# Side-chain replacements in a minibinder against an archaeal universal stress protein

The target is a universal stress protein from a Candidatus Bathyarchaeota archaeon.

Target sequence: MDVFQTMFRRIMVATDGSPASEKAIEVAARLKLLIKESEVTVIHVSEPLPKVALKQGAENSHGIVVIPDSARADLVREKDEILEKARIMAEGIGIRVKLRSRTGDPASTIIDEAEKLGCDLIIIGGRGYGGFKNILGSVTTKVVNKFKGSVLVVK

Starting binder sequence: SVARVLPELRRFVSPEVFAALRRFLPRASVEVDDDGYLYLRRSARSPDGDELELYFKAKGTPQSFLAALIVALILFEAFRRRRRRR

This is the structural model for those sequences.
Amino acid sequence: MDVFQTMFRRIMVATDGSPASEKAIEVAARLKLLIKESEVTVIHVSEPLPKVALKQGAENSHGIVVIPDSARADLVREKDEILEKARIMAEGIGIRVKLRSRTGDPASTIIDEAEKLGCDLIIIGGRGYGGFKNILGSVTTKVVNKFKGSVLVVK
Amino acid sequence: SVARVLPELRRFVSPEVFAALRRFLPRASVEVDDDGYLYLRRSARSPDGDELELYFKAKGTPQSFLAALIVALILFEAFRRRRRRR
């Protein structure tokens, strides 16, 4: 399968820890087993300062919002857990993946990072019609519409 | 349409792979947009009732189309062989 082995050499898979994104990781890992020279990068993108952390913040005397250390630690732990679970899943299937954590708008950040790495495929979880994972639905739609390479949506 | 794409794939794959693609493609939806992107959609249900749906956007060269089809075929076959954990 010579043409098959020259395609999809750099693959990015996006995860938010949801079941759909975990299916996407499984699909990416299985694809790596077929295309052994391929590189798989798992990306998680966090939005800046989630609303929960901002509600926990207090202003100092200069009007600057100060977020408690405990709220900050919780946010870091969640990000670490999502990517660590992705690594464990991929290793359980028999492949190693690169991990990336970023902050920003999820769709544009996924696309920008994929372009920087020269990825020719993004794998991302979607939702079916009437699904309940709205964040992934809107992110997935933007990635499909705006990434100029190939996109594989896993539902 | 699937009927127009399938014969052109014969010369790029072995007879065994072509036969598998011939069985796979009638159950798939294939569309091409004005910019030349190919969209391949296919769903499958495991014997245990789990469902997998793949929606594949690929830039339209014959090689990209073939790679997308082969990837979908192999992933679909691997999913069909999964056992429900109970």
């Amino acid at each position: 399968m010579d043409v098959f082995q020259t395609m999809f050499r750099r693959i990015m898979v996006a995860t938010d820890g949801s079941p759909a994104s975990e299916k996407a990781i499984e699909v990416a890992a299985r694809l790596k087993l077929l295309i052994k020279e391929s590189e798989v990068t798992v990306i998680h993108v966090s939005e800046p300062l989630p609303k929960v952390a901002l509600k926990q913040g207090a202003e100092n005397s200069h009007g600057i919002v100060v977020i408690p250390d405990s709220a900050r630690a919780d946010l870091v732990r969640e990000k670490d857990e999502i990517l660590e679970k992705a690594r464990i899943m991929a290793e359980g299937i028999g492949i190693r993946v690169k991990l990336r954590s970023r902050t920003g708008d999820p769709a544009s950040t996924i696309i920008d990072e994929a372009e920087k790495l020269g990825c020719d495929l993004i794998i991302i979880g979607g939702r079916g019609y009437g699904g309940f994972k709205n964040i992934l639905g809107s992110v997935t739609t933007k990635v499909v519409n705006k990434f100029k390479g190939s996109v594989l949506v896993v539902k | 349409s699937v009927a127009r794409v399938l014969p052109e794939l014969r010369r790029f794959v072995s007879p065994e792979v072509f036969a598998a693609l011939r069985r796979f493609l009638p159950r798939a939806s294939v569309e091409v947009d004005d910019d030349g992107y190919l969209y391949l959609r296919r769903s499958a249900r495991s014997p245990d009732g789990d469902e997998l749906e793949l929606y594949f956007k690929a830039k339209g060269t014959p090689q990209s189309f073939l790679a997308a089809l082969i990837v979908a075929l192999i992933l679909f076959e691997a999913f069909r062989r999964r056992r429900r954990r109970r």

All structures are computed, and each change in binding reflects how a structure prediction model rates the variant's interface, not a measurement.

Step 1. Two binder residues are replaced, Phe56 to Arg and Gln63 to Asn. In the starting design, which is the first template, Phe56 reaches from strand 3 to the target's Phe8, Leu121 and Leu152, and Gln63 in helix 3 rests on the target's Val3. Predicted affinity falls sharply, and the template is kept. The variant has no reliable bound pose. Putting a charge into a hydrophobic patch is a likely cause, although the effect of Asn63 cannot be separated from it.

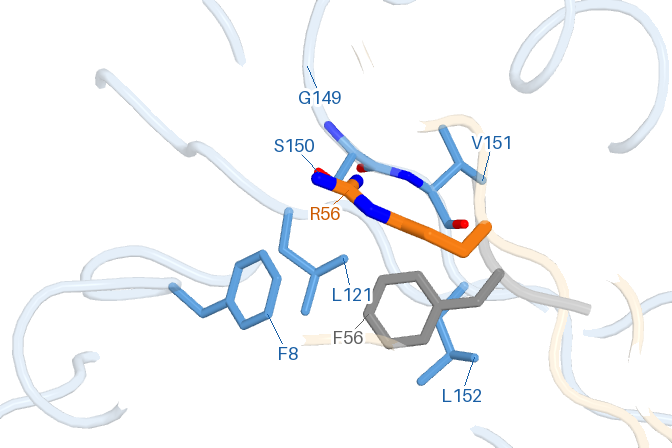
Phe56 to Arg, overlaid on the template's pose near target Phe8, Leu121 and Leu152, with the old side chain gray, the new one orange and target residues blue. The close-ups each come from a single predicted structure, whose polar contacts are dashed; the description keeps to bonds found in a majority of the models.

Step 2. The replacements are Glu53 to Arg and Leu54 to Asn, both in strand 3. Glu53 pairs its backbone with the target's Lys155 and lies against that residue, while Leu54 contacts the target's Leu152 and Val154. Together they are predicted to destabilize the complex severely, and neither is retained. Again the model cannot place the binder with confidence. Arginine may be repelled by Lys155, and polar asparagine is a poor match for aliphatic neighbours; either could be responsible.

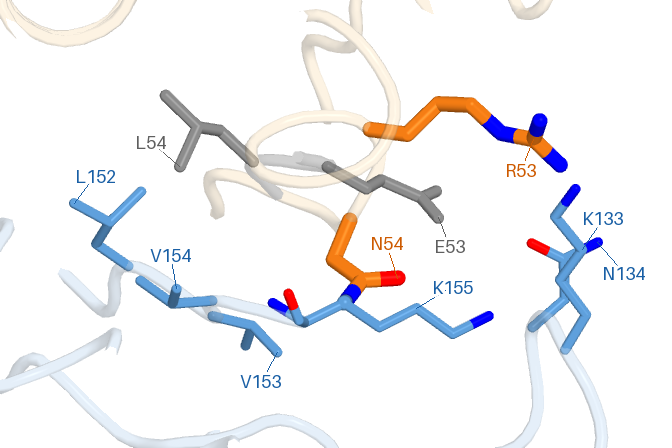
Glu53 to Arg and Leu54 to Asn beside target residues Leu152 through Lys155.

Step 3. Strand 3 receives Glu51 to Arg and Tyr55 to Leu. The backbone of Glu51 hydrogen-bonds to the target's Lys23, and Tyr55 makes both backbone pairing and side-chain contact with the target's Val153. Predicted affinity rises, and this variant becomes the template. Arg51 and Leu55 preserve the same interactions, as is reasonable for hydrogen bonds made through the main chain. Leucine may fit against Val153 more easily than tyrosine, but the contacts do not explain the gain or show which replacement provides it.

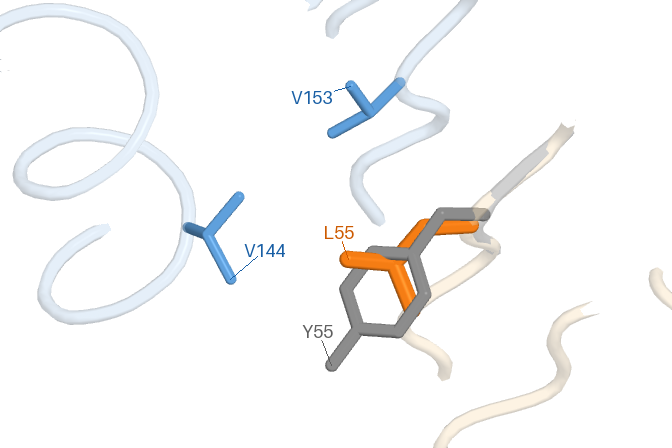
Tyr55 to Leu near target Val144 and Val153.

Step 4. Ala67 to Pro alters a helix 3 residue that sits against the target's Phe8. The replacement is predicted to destabilize the complex and is dropped. Pro67 contacts the target's Phe4 and Met7 instead. Elsewhere, binder Tyr37 loses its hydrogen bond to the backbone of target Lys148, and binder Gln63 leaves Val3. Proline cannot donate a backbone hydrogen bond, so it probably distorts the helix and shifts its seating.

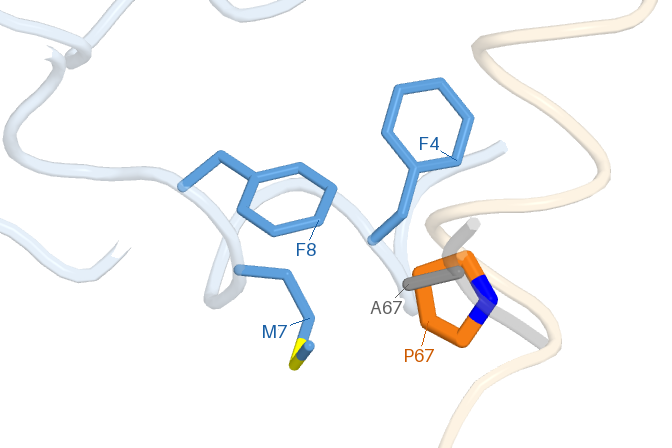
Ala67 to Pro among target Phe4, Met7 and Phe8.

Step 5. Ser43 to Gly removes a strand 2 side chain that has no persistent contact with the target. Predicted affinity is essentially unchanged, so the template keeps serine. Gly43 makes no lasting contact either, and this part of the binder appears to tolerate the added flexibility.

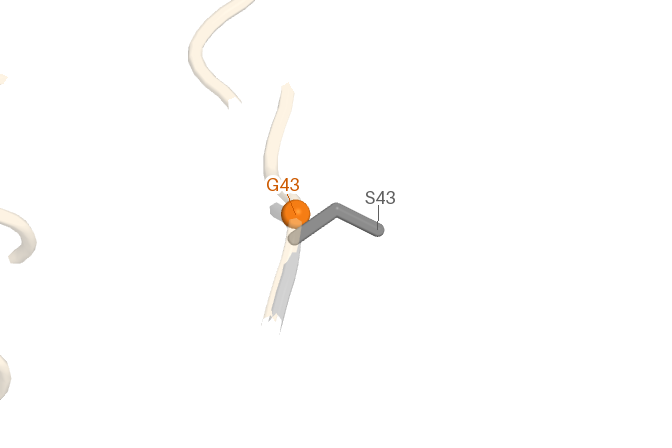
Ser43 to Gly, with no target residue near enough to be shown.

Step 6. Gln63 to Glu places a negative charge on the helix 3 residue that rests on the target's Val3. The predicted stability of the complex stays about level, and the replacement is not adopted. Glu63 keeps the Val3 contact, probably because glutamate and glutamine have nearly the same shape. A salt bridge appears between binder Glu53 and target Lys155, without a net benefit.

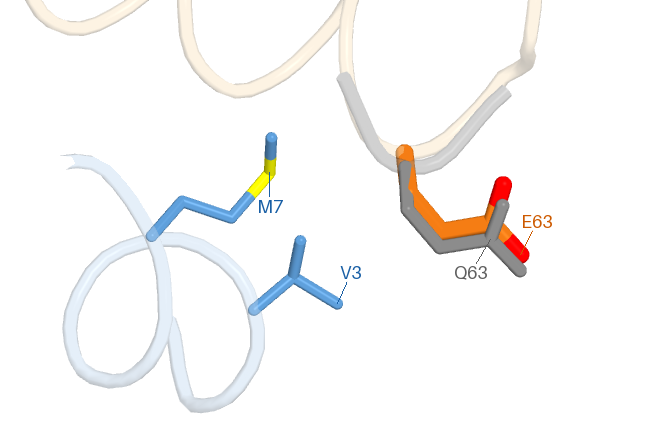
Gln63 to Glu near target Val3 and Met7.

Step 7. Ala68 in helix 3, which only grazes the target's Phe8, is enlarged by Ala68 to Phe. Predicted affinity falls, and alanine stays. The new ring merely brushes the target's Leu152, while binder Phe56 gives up Leu121 and contacts the target's Ser150. The added bulk seems to nudge Phe56 out of its hydrophobic site while contributing little packing of its own.

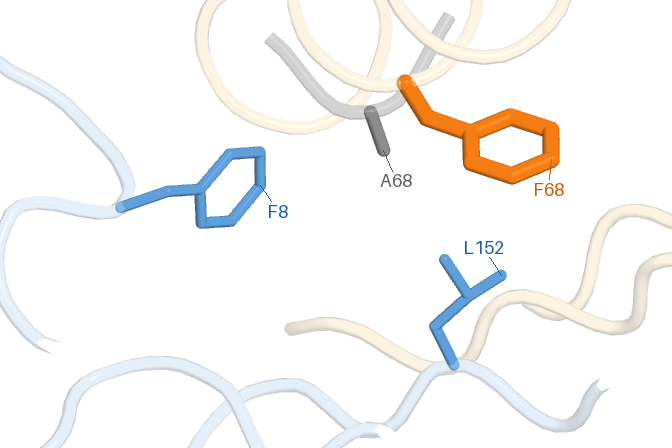
Ala68 to Phe near target Phe8 and Leu152.

Step 8. Phe56 to Lys, made alone, replaces the ring that lies against the target's Phe8, Leu121 and Leu152. It is predicted to destabilize the complex drastically and is discarded. As in step 1, no dependable pose emerges, but here position 56 alone accounts for the result. Lysine and arginine both remove the aromatic surface and bring a charge to nonpolar surroundings, which suggests that this site needs a hydrophobic anchor.

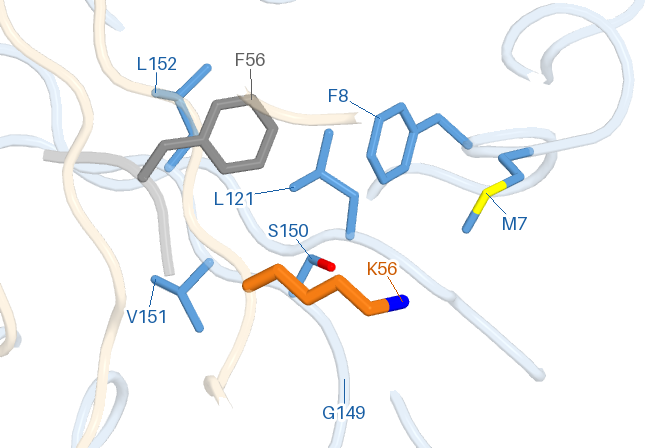
Phe56 to Lys, overlaid on the template's pose near target Phe8, Leu121 and Leu152.

Step 9. Leu73 to Tyr changes a helix 3 residue with no consistent target contact. The replacement is predicted to stabilize the complex and enters the template. Tyr73 also stays clear of the target, so the contacts offer no explanation. An indirect effect through the binder's own packing is possible.

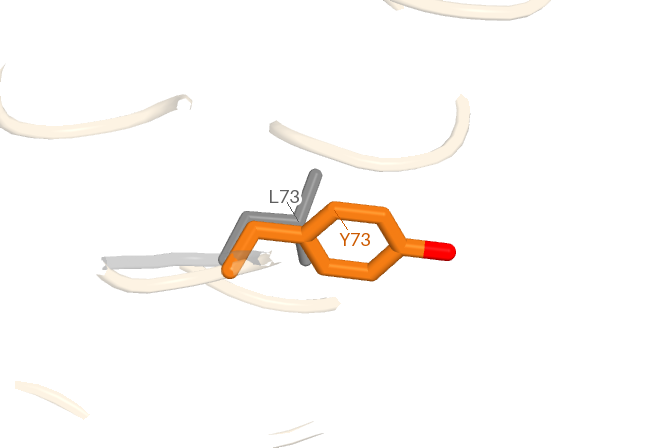
Leu73 to Tyr, with no target residue within drawing range.

Step 10. Leu66 to Ala shortens a helix 3 side chain that packs against the target's Val3. Predicted affinity rises, and Ala66 is carried forward. The alanine makes only marginal contact with Val3, so the leucine's packing is apparently dispensable. A small side chain that still favors a helix may let the target's N-terminal segment settle more comfortably.

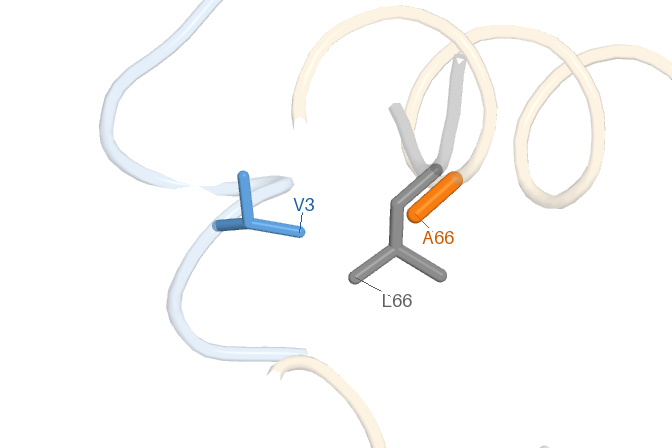
Leu66 to Ala next to target Val3.

Step 11. Leu52 to Ala in strand 3 is combined with Ala67 to Gly in helix 3. Leu52 lightly touches the target's Val154 and Lys155, and Ala67 packs against its Met7 and Phe8. A large fall in predicted affinity follows, leaving the template as it is. Ala52 only skims the target's Lys23 and Lys155, and Gly67 has little contact with Met7 and Phe8. Binder Val71 gains Leu152, but along the strand Arg51 loses its hydrogen bond to Lys23, Leu54 leaves Val154, and Lys57 no longer packs on Val151. Trimming Leu52 may loosen the strand, and glycine may weaken the helix and its packing, but their shares are unresolved.

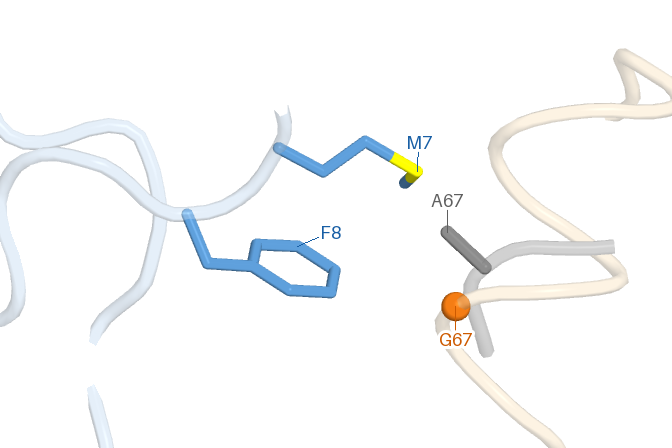
Ala67 to Gly near target Met7 and Phe8.

Step 12. Ala78 to Ile enlarges a helix 3 residue that makes no regular contact with the target. The replacement is predicted to be roughly neutral and is not kept. Ile78 just reaches the target's Arg30 and Leu34. There appears to be room at this edge of the interface, but such glancing contact probably buries too little surface to matter.

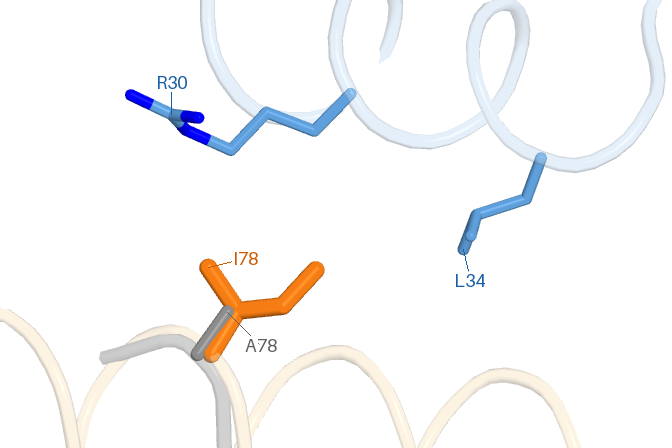
Ala78 to Ile near target Arg30 and Leu34.

Step 13. The replacements are Leu9 to Ala in helix 1 and Ala66 to Gly in helix 3. Leu9 has no sustained target contact, and Ala66 grazes the target's Val3. The pair is predicted to destabilize the complex strongly and is rejected. Neither new residue holds a contact with the target. Since so little direct contact is lost, the cause may lie within the binder, in weaker packing around position 9, a more flexible helix 3, or both.

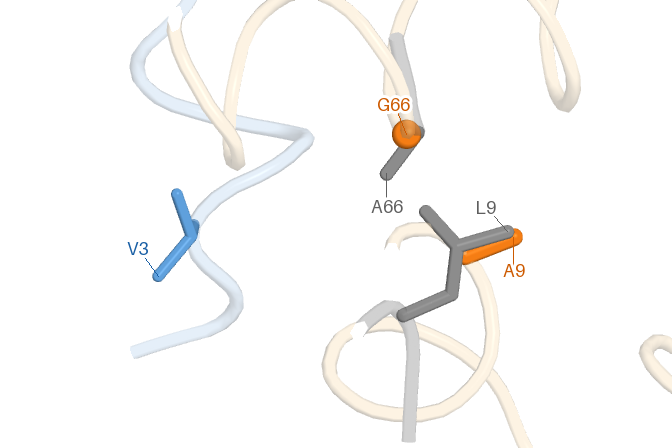
Ala66 to Gly and Leu9 to Ala, shown with target Val3.

Step 14. Leu54 to Trp in strand 3 accompanies Ile70 to Met in helix 3. Leu54 lies on the target's Leu152 and Val154, and Ile70 on its Phe4. Predicted affinity falls steeply, and the template stands. Trp54 makes only slight contact with Val153 and Val154, whereas Met70 keeps Phe4 and adds the target's Leu34. Binder Phe56 trades Leu121 for Ser150, as in step 7, and Arg51 loses its hydrogen bond to Lys23. Lys57 stops packing on Val151, while binder Val71 and Ile74 gain Leu152 and Leu31, respectively. Tryptophan may be too bulky to let the strand seat properly, though Met70 could also contribute.

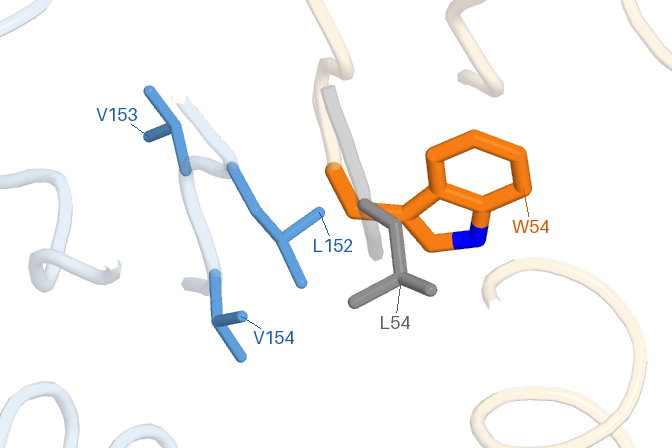
Leu54 to Trp beside target Leu152, Val153 and Val154.

Step 15. Ala58 to Val in strand 3 is paired with Ile70 to Thr in helix 3. Ala58 just touches the target's Ser150, and Ile70 packs against its Phe4. These replacements are predicted to stabilize the complex greatly, and both join the template. Val58 lightly contacts Phe8 as well as Ser150, and Thr70 keeps Phe4. Lys57 loses its packing on Val151 here too, so that contact seems expendable. Valine's preference for strands may steady the binding edge, and the smaller threonine may ease the fit against Phe4. The modest contact changes do not account for the size of the gain, and neither replacement is tested alone.

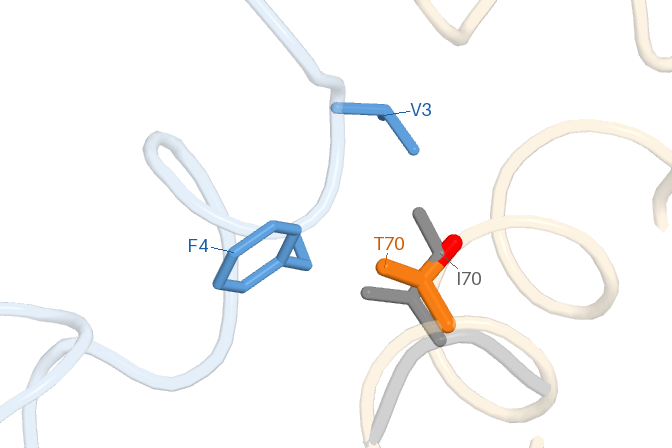
Ile70 to Thr near target Val3 and Phe4.

The variant from step 15 is the best overall, with a confidently modelled interface and far higher predicted affinity than the starting design. It carries Arg51, Leu55, Val58, Ala66, Thr70 and Tyr73. Binder Phe12 and Ser14 now form backbone hydrogen bonds to the target's Val3 and Asp2, respectively, and binder Arg41 and Leu55 pack against its Phe132.

Final binder sequence: SVARVLPELRRFVSPEVFAALRRFLPRASVEVDDDGYLYLRRSARSPDGDRLELLFKVKGTPQSFAAALTVAYILFEAFRRRRRRR

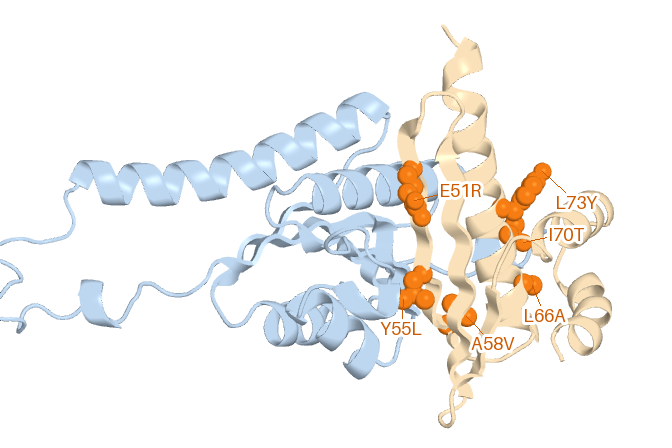
The final complex, with the target pale blue, the binder pale orange and side chains that differ from the start shown as orange spheres.

For this target, the predictions favor a binder strand whose backbone pairs with target Val151, Val153 and Lys155, here through binder positions 57, 55 and 53. Phe56 is the best-supported anchor, covering the target's Phe8, Leu121 and Leu152. Medium-sized aliphatic residues suit positions 54 and 55, and valine at 58 is favored in combination with threonine at 70. Binder Lys57 hydrogen-bonds to the backbone of target Val144 and Phe147, and Tyr37 to that of Lys148, although neither is varied.

Alongside the strand, the predictions favor an intact helix with alanine at 66, 67 and 68, where the target's Val3, Met7 and Phe8 come close. Its untested hydrophobic residues Val71, Ile74 and Leu75 extend the interface over the target's Phe4, Val27, Leu31 and Leu34. Tyrosine is preferred to leucine at 73 despite lacking direct contact, and positions 43, 63 and 78 tolerate the replacements tried. The predictions disfavor a positive charge at 56, proline at 67 and a bulky ring at 68. With less certainty, because these occur only in pairs, they also weigh against asparagine or tryptophan at 54, arginine at 53, glycine at 66 or 67, and trimming Leu9 or Leu52.